# A nanobody against an NAD(FAD)-dependent dehydrogenase from Bacillota

The starting design is a nanobody that sits across a helix and neighbouring loops of its target, an NAD(FAD)-dependent dehydrogenase from Bacillota, possibly represented here by a single domain. Every structure and binding effect described is computed, and none is measured.

Target sequence: MERDLICINCPMGCNLHVVMEKGEVVSVTGNTCPRGKAYAITEVTHPVRMVTSIVPVSDGNIAMVSCKTSQPVDKGMIFDVTRAMKNLVVKAPVHIGDVLIENIAGSGADLVATKNIDRI

Starting design: QLQLVESGGGLVQAGGSLRLSCTASGFAQLAGWFRQGPGKEREFVASILWETGITYYADSVKGRFTISRDNAKNTLYLQMNSLKSEDTAVYYCAAIEPGRAVRPYRPEAYDYWGKGTRVTVSS

Co-folded model of the target and the binder:
Amino acid sequence: MERDLICINCPMGCNLHVVMEKGEVVSVTGNTCPRGKAYAITEVTHPVRMVTSIVPVSDGNIAMVSCKTSQPVDKGMIFDVTRAMKNLVVKAPVHIGDVLIENIAGSGADLVATKNIDRI
Amino acid sequence: QLQLVESGGGLVQAGGSLRLSCTASGFAQLAGWFRQGPGKEREFVASILWETGITYYADSVKGRFTISRDNAKNTLYLQMNSLKSEDTAVYYCAAIEPGRAVRPYRPEAYDYWGKGTRVTVSS
């Protein structure tokens, strides 16, 4: 099995070519650094993603706050993570880095705010 | 102010089952169970995000205990199966109101607490 990917670790955006046999990675080409090879192996065996979203803010000068997971989560967990944010409401004030949900959906990552929201 | 009333505690033999209930007087964002055994600190048991039904469990109770809620009755449940002597404790219902950070494992993150219900597991 062969798969083509674009490396997301740096501005280079290397085109990666991955060859797999019997569930094992046998080659990775197109990377300009070791991080590109490592990314390709992870992506085809155990893919992870950062999750970003917005959630409502009560009593805020802005009605929504941007947020992200504190680390990448299993790609297979993205639905559970986004579902855990459903109907979440956060009370202002909110500061960048505030933990909104600890260990969101059991993923091992926290949901953290990425914007300051002042209280009205 | 949210009021929480536990029930269902009692004496049960090891290997047995018991179901705890907690009736809430208002809305919760996160609700859960903590317990305090003899000579021990209060520890996390289980919690549930009320809207979504997403659950969190302490490792010591995974596979044996099930947390659930009934929106119609505004009631939180803890089904406890395969009970062991180390499950002996006073069990407390706890909740946070909407807008608070969701920190399921941390007793200090919970605003409201019941008075507790005693569970004794005899060997």
């Amino acid at each position: 099995m062969e798969r083509d990917l674009i490396c997301i670790n740096c501005p280079m955006g290397c085109n990666l070519h991955v060859v797999m046999e019997k569930g094992e990675v046998v080659s990775v080409t197109g990377n300009t650094c070791p991080r590109g090879k490592a990314y390709a192996i992870t992506e085809v065996t155990h893919p992870v993603r950062m999750v970003t979203s917005i959630v409502p803010v009560s009593d805020g000068n802005i009605a929504m706050v941007s947020c992200k997971t504190s680390q990448p989560v299993d790609k297979g967990m993205i639905f559970d993570v986004t579902r855990a944010m459903k109907n979440l409401v956060v009370k202002a004030p909110v500061h960048i880095g505030d933990v909104l949900i600890e260990n969101i959906a059991g993923s091992g990552a926290d949901l953290v705010a990425t914007k300051n929201i002042d209280r009205i | 102010q949210l009021q929480l009333v536990e029930s269902g505690g009692g004496l049960v033999q090891a290997g047995g089952s018991l179901r705890l209930s907690c009736t809430a007087s208002g809305f919760a964002q996160l609700a859960g169970w903590f317990r305090q055994g003899p000579g021990k600190e209060r520890e996390f048991v289980a919690s549930i995000l009320w809207e979504t039904g997403i659950t969190y469990y302490a490792d010591s109770v995974k596979g044996r205990f099930t947390i659930s809620r009934d929106n119609a009755k505004n009631t939180l449940y803890l089904q406890m199966n395969s009970l062991k002597s180390e499950d002996t404790a006073v069990y407390y219902c706890a909740a946070i109101e909407p807008g608070r950070a969701v920190r399921p494992y941390r007793p200090e993150a919970y605003d409201y607490w019941g008075k507790g219900t005693r569970v004794t597991v005899s060997s």

Residues are numbered sequentially along each chain, not by an antibody scheme.

Two parts of the binder meet the target. In and beside the second complementarity-determining region (CDR2), Glu51 rests on target Asn87, Thr52 forms a backbone hydrogen bond to target Arg83, and Ile54 lies against the target's helical Arg83 and Ala84. Binder Tyr56 hydrogen-bonds to the backbone of target Asn103 and Ala105.

In CDR3, two residues bond main chain to main chain: Gly99 with target Val89 and Lys91, and Val102 with target Leu100 and Glu102. The valine also touches target Ile101. Further along, binder Arg103 leans on target Val99 and Glu102, Tyr105 meets target Asn103, and Arg106 forms a salt bridge with target Glu102.

Each candidate is made from, and compared with, the best design so far, called the template.

## Along the CDR3 loop

Due to Gly99Trp, the predicted interaction is undermined. Glycine holds the binder's backbone against target Val89 and Lys91, whereas the tryptophan candidate cannot be placed with confidence. Having no side chain lets glycine approach closely and adopt unusual backbone angles, and either property may be needed here. The starting design remains the template.

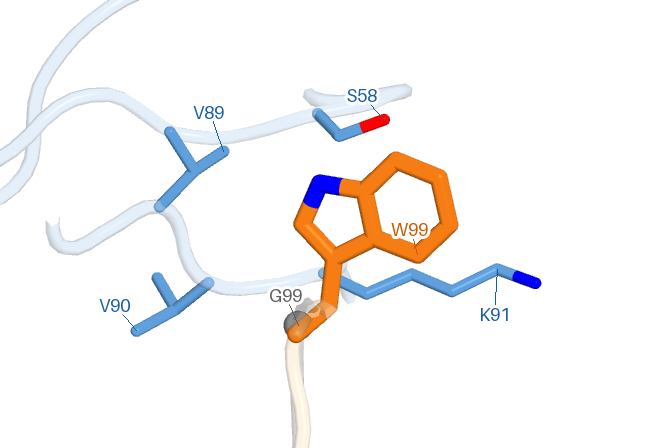
Gly99Trp with target Ser58, Val89, Val90 and Lys91, showing the old side chain in gray, the new one in orange and target residues in blue. These views use one predicted model apiece and draw its polar contacts as dashes; the discussion ignores those that don't recur across predictions.

Arg103Ile seems to hurt binding in the model. The arginine lies along target Val99 and Glu102, and its replacement has no dependable position. Isoleucine is shorter and uncharged, so it plausibly lacks both the reach and the attraction to glutamate. The edit is dropped.

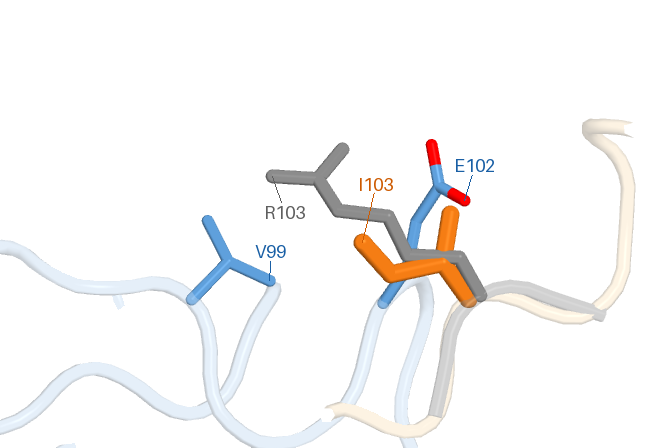
Arg103Ile beside target Val99 and Glu102.

When Pro104Arg is put into the binder, predicted affinity falls sharply. The proline only grazes target Glu102, and no reliable contacts emerge for the arginine, so contacts do not explain the size of the loss. Proline's ring restricts the backbone and may keep the loop in shape for its neighbours. The template keeps Pro104.

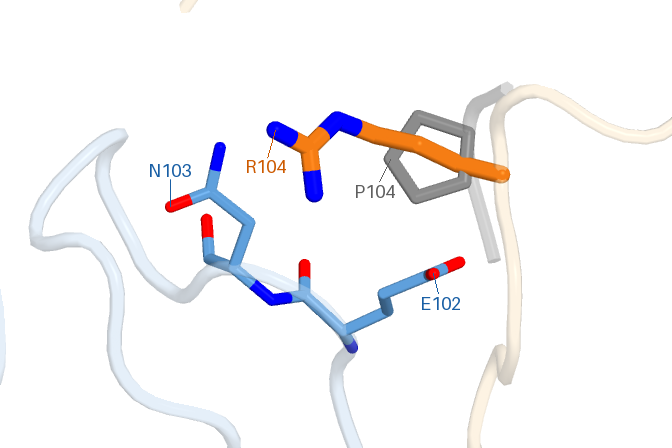
Pro104Arg, laid onto the template's pose, with target Glu102 and Asn103.

## The CDR2 region and CDR3 side by side

Upon Ile54Trp/Val102Met, the complex is predicted to form less readily. In the template, Ile54 covers target Arg83 and Ala84, while Val102 touches target Ile101 between its backbone bonds. The candidate's arrangement is uncertain. Both replacements are larger and could crowd the interface, but their effects cannot be separated, and neither is kept.

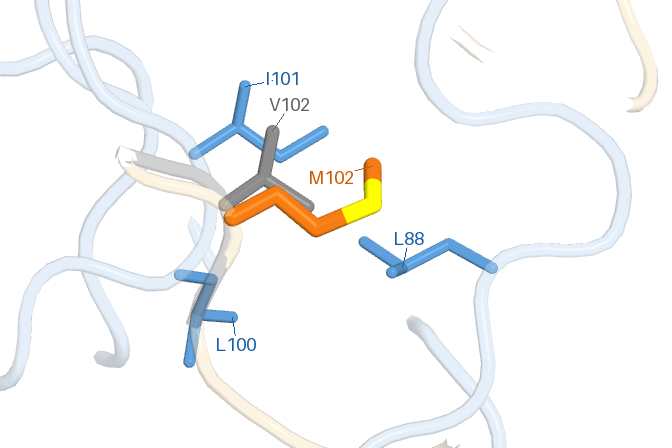
The Val102Met edit with target Leu88, Leu100 and Ile101.

If Tyr56Arg is made, binding is expected to be much poorer. Tyrosine bonds to the backbone of target Asn103 and Ala105, and the model finds no convincing fit for arginine. A flexible, positively charged side chain that only donates hydrogen bonds may suit this site less than a neutral one that can also accept them. The template is unchanged.

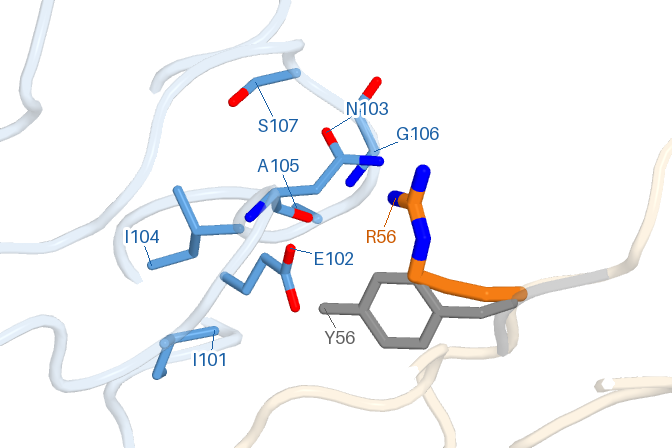
Tyr56Arg, laid onto the template's pose, beside the target stretch from Ile101 to Ser107.

Gly99Phe/Tyr105Lys in the binder greatly weakens predicted binding. The pair replaces both the glycine bonded to target Val89 and Lys91 and the tyrosine that touches and hydrogen-bonds to target Asn103. Neither new residue can be located reliably. The earlier tryptophan result casts suspicion on position 99, although the lysine may contribute. Both edits are discarded.

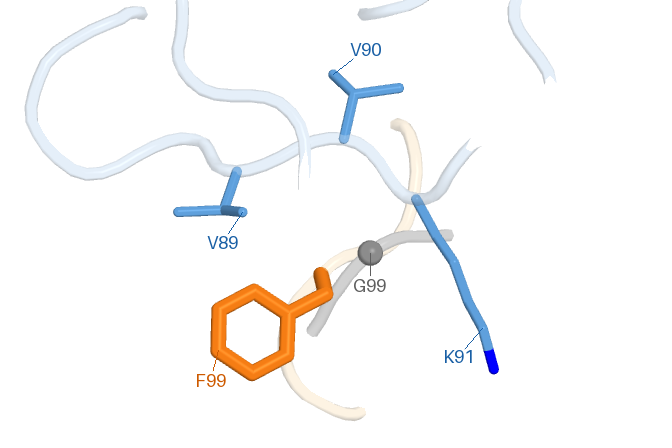
The Gly99Phe edit with target Val89, Val90 and Lys91.

With Tyr105Ser, the modelled interaction is essentially undisturbed. The tyrosine's hydrogen bond and packing with target Asn103 disappear, and the serine merely brushes target Glu102. The ring therefore seems to bring little net benefit: a contact can be present in a structure without doing much to hold it together. With no gain, the template stays as it is.

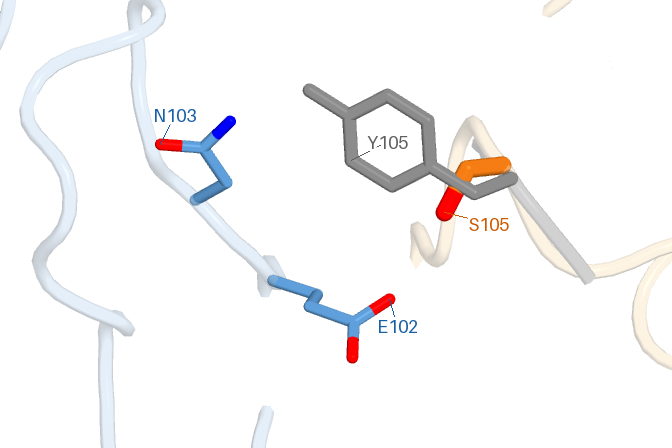
Tyr105Ser near target Glu102 and Asn103.

Ile54Val seems not to matter for predicted binding. Valine, one carbon smaller, keeps the contact with target Ala84 and loses the one with Arg83. A branched hydrophobic group against the alanine appears sufficient on this part of the helix. The template retains isoleucine.

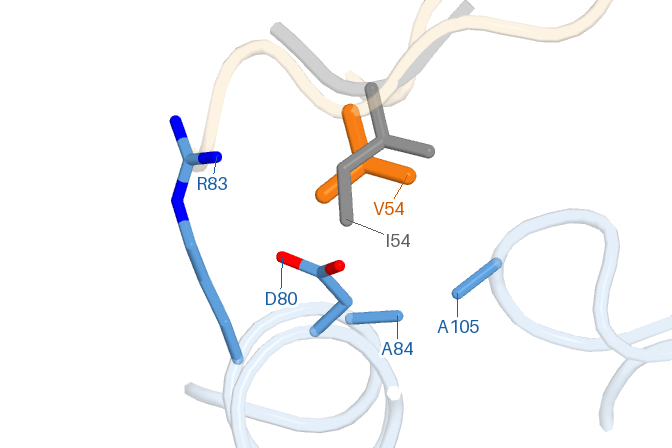
Ile54Val with target Asp80, Arg83, Ala84 and Ala105.

## Where the main chains meet

When Val102Tyr enters the binder, computed affinity drops steeply. Valine fits against target Ile101 while its backbone pairs with Leu100 and Glu102, but tyrosine yields no trustworthy placement. Backbone pairing fixes where a side chain points, and a large ring may not fit there without forcing the chains apart. The edit is rejected.

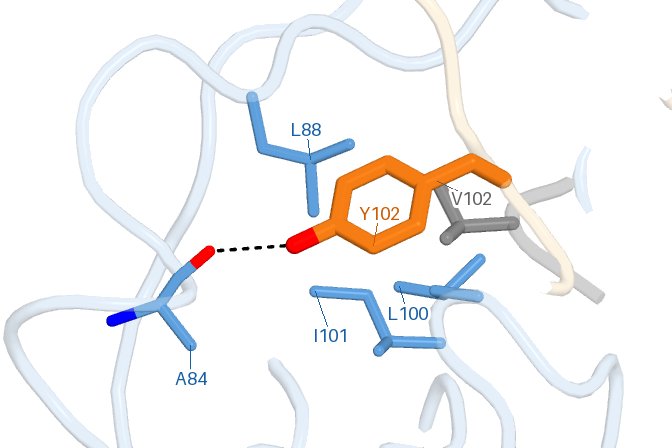
Val102Tyr with target Ala84, Leu88, Leu100 and Ile101.

Upon Gly99Ile, the modelled complex forms far less readily. No clear arrangement replaces the glycine's bonds to target Val89 and Lys91. Isoleucine fares worse than the larger tryptophan, so bulk alone is not the explanation. Its branching next to the backbone may be especially awkward for a conformation suited to glycine. Gly99 stays.

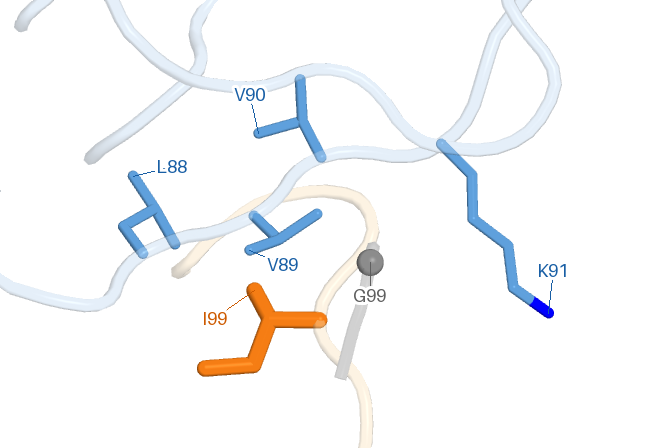
Gly99Ile beside target Leu88, Val89, Val90 and Lys91.

If Ala101Pro is made, binding is expected to be better. Alanine and proline both make only glancing contact with target Val99 and Leu100, so the contacts offer no explanation. Proline may steady the loop between the backbone anchors at binder positions 99 and 102. This candidate becomes the template.

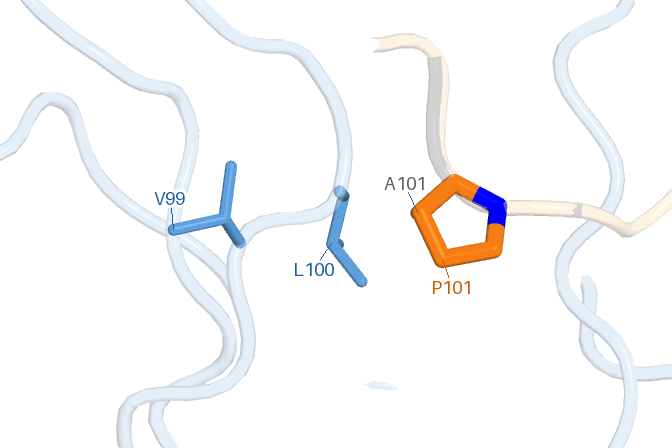
Ala101Pro with target Val99 and Leu100.

## In and beside CDR2

Due to Thr52Val, the predicted interaction is reinforced. In the current template, threonine rests against target Arg83 as well as forming a backbone hydrogen bond to it. Valine preserves both contacts and adds one with target Lys86. The edit exchanges a hydroxyl for a methyl at nearly constant shape, which probably suits the hydrocarbon stems of arginine and lysine. The template now carries Val52 and Pro101.

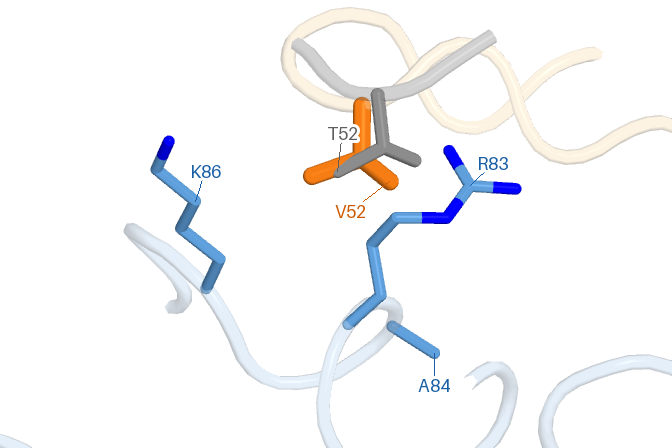
Thr52Val with target Arg83, Ala84 and Lys86.

Tyr56Gln seems to make little difference to computed binding. Glutamine keeps the hydrogen bond to the backbone of target Asn103, loses the one to Ala105 and gains another to Asn103. Like tyrosine, and unlike arginine, it is neutral and can both donate and accept, which suggests that this chemistry matters more than the ring. The edit is not carried forward.

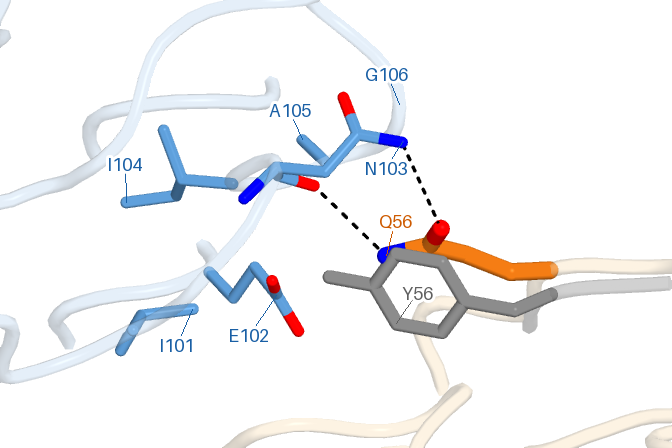
Tyr56Gln beside the target stretch from Ile101 to Gly106.

## CDR3 against the target's loops

When Val102Pro is put into the binder, predicted affinity falls heavily. The valine's main chain bonds to target Leu100 and Glu102, whereas the proline candidate has no well-defined position. Proline lacks the amide hydrogen needed to donate a backbone bond, so it probably disrupts this pairing. The template keeps valine.

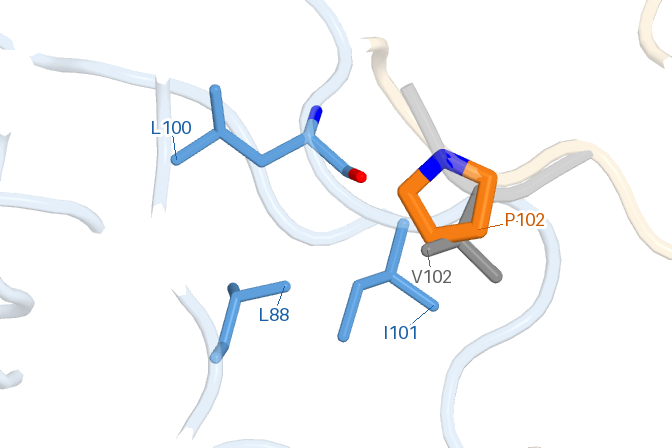
Val102Pro, laid onto the template's pose, with target Leu88, Leu100 and Ile101.

Upon Gly99Asp/Val102Tyr, the complex is predicted to form much less readily. Both of CDR3's backbone anchors are replaced, and the new contacts cannot be read with confidence. Val102Tyr alone is already very damaging in the starting design, so the pair says little about aspartate, except that a negative charge near target Lys91 does not rescue it. Neither edit is adopted.

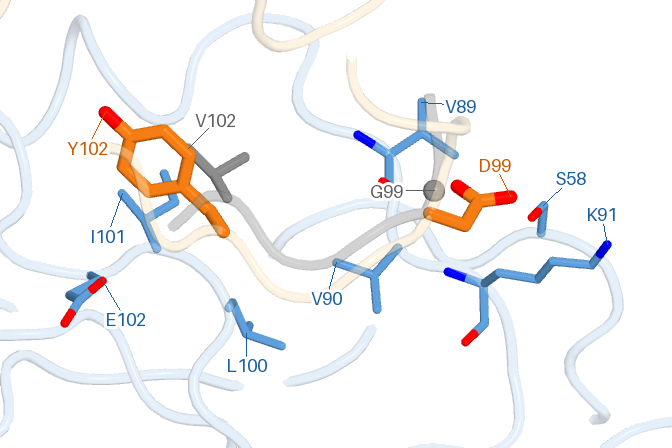
Gly99Asp/Val102Tyr, laid onto the template's pose, with target Ser58, Val89 to Lys91 and Leu100 to Glu102.

If Pro101Ala/Tyr105Thr is made, binding is expected to improve. The restored alanine skims target Val99 and Leu100 just as proline does, while threonine gives up the tyrosine's hold on target Asn103 and makes no lasting contact of its own. The gains appear at unedited positions: binder Arg103 forms a salt bridge with target Glu102, and binder Pro104 settles against the same glutamate. The loop may be seating itself differently, though neither edit is tested alone on this template and the credit belongs to the pair. Both are carried forward.

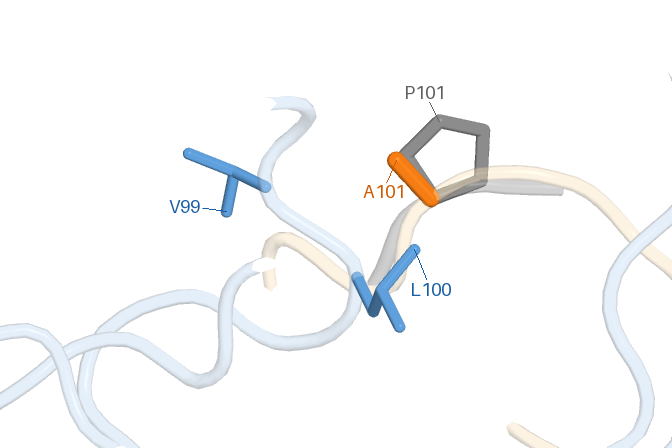
The Pro101Ala edit with target Val99 and Leu100.

## The interface as a whole

The best design overall is this last candidate: QLQLVESGGGLVQAGGSLRLSCTASGFAQLAGWFRQGPGKEREFVASILWEVGITYYADSVKGRFTISRDNAKNTLYLQMNSLKSEDTAVYYCAAIEPGRAVRPTRPEAYDYWGKGTRVTVSS

With position 101 back to alanine, it differs from the start only by Thr52Val/Tyr105Thr. It is predicted to bind far better than the starting design, and its interface is modelled with confidence.

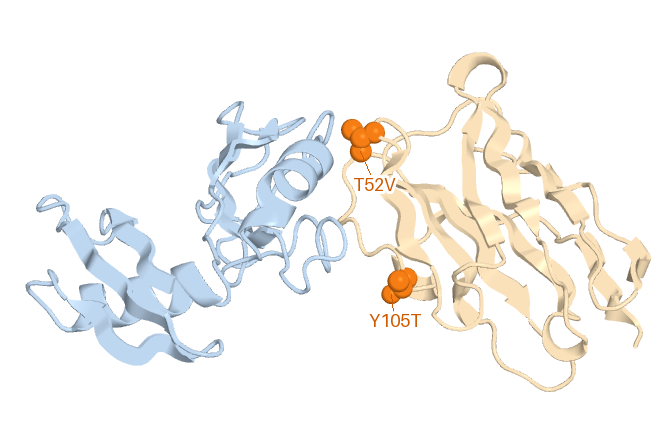
The whole final complex, with the target in pale blue, the binder in pale orange and the side chains changed by Thr52Val/Tyr105Thr as orange spheres.

The predictions favor, above all, a CDR3 that can lay its backbone against the target's. That means glycine at binder position 99, bonded in the final design to target Lys91, and a compact valine at 102, paired with target Leu100 and Glu102 and touching Ile101. Every candidate that alters either position fares worse. Next to these anchors, the predictions favor surrounding target Glu102 with binder Arg103 and Arg106 as salt-bridge partners and Pro104 as a packing surface. Position 105 needs no aromatic ring, and the best design combines threonine there with alanine at 101.

On the CDR2 side, the predictions favor modest branched hydrophobic side chains against the target helix: valine at 52, and isoleucine or valine at 54. Position 56 suits a neutral hydrogen-bonding residue, tyrosine or glutamine, that reaches the backbone of target Asn103. The changes they argue against are a side chain at 99, tyrosine or proline at 102, exchanging Arg103 for a short hydrophobic residue, and arginine at 56 or 104.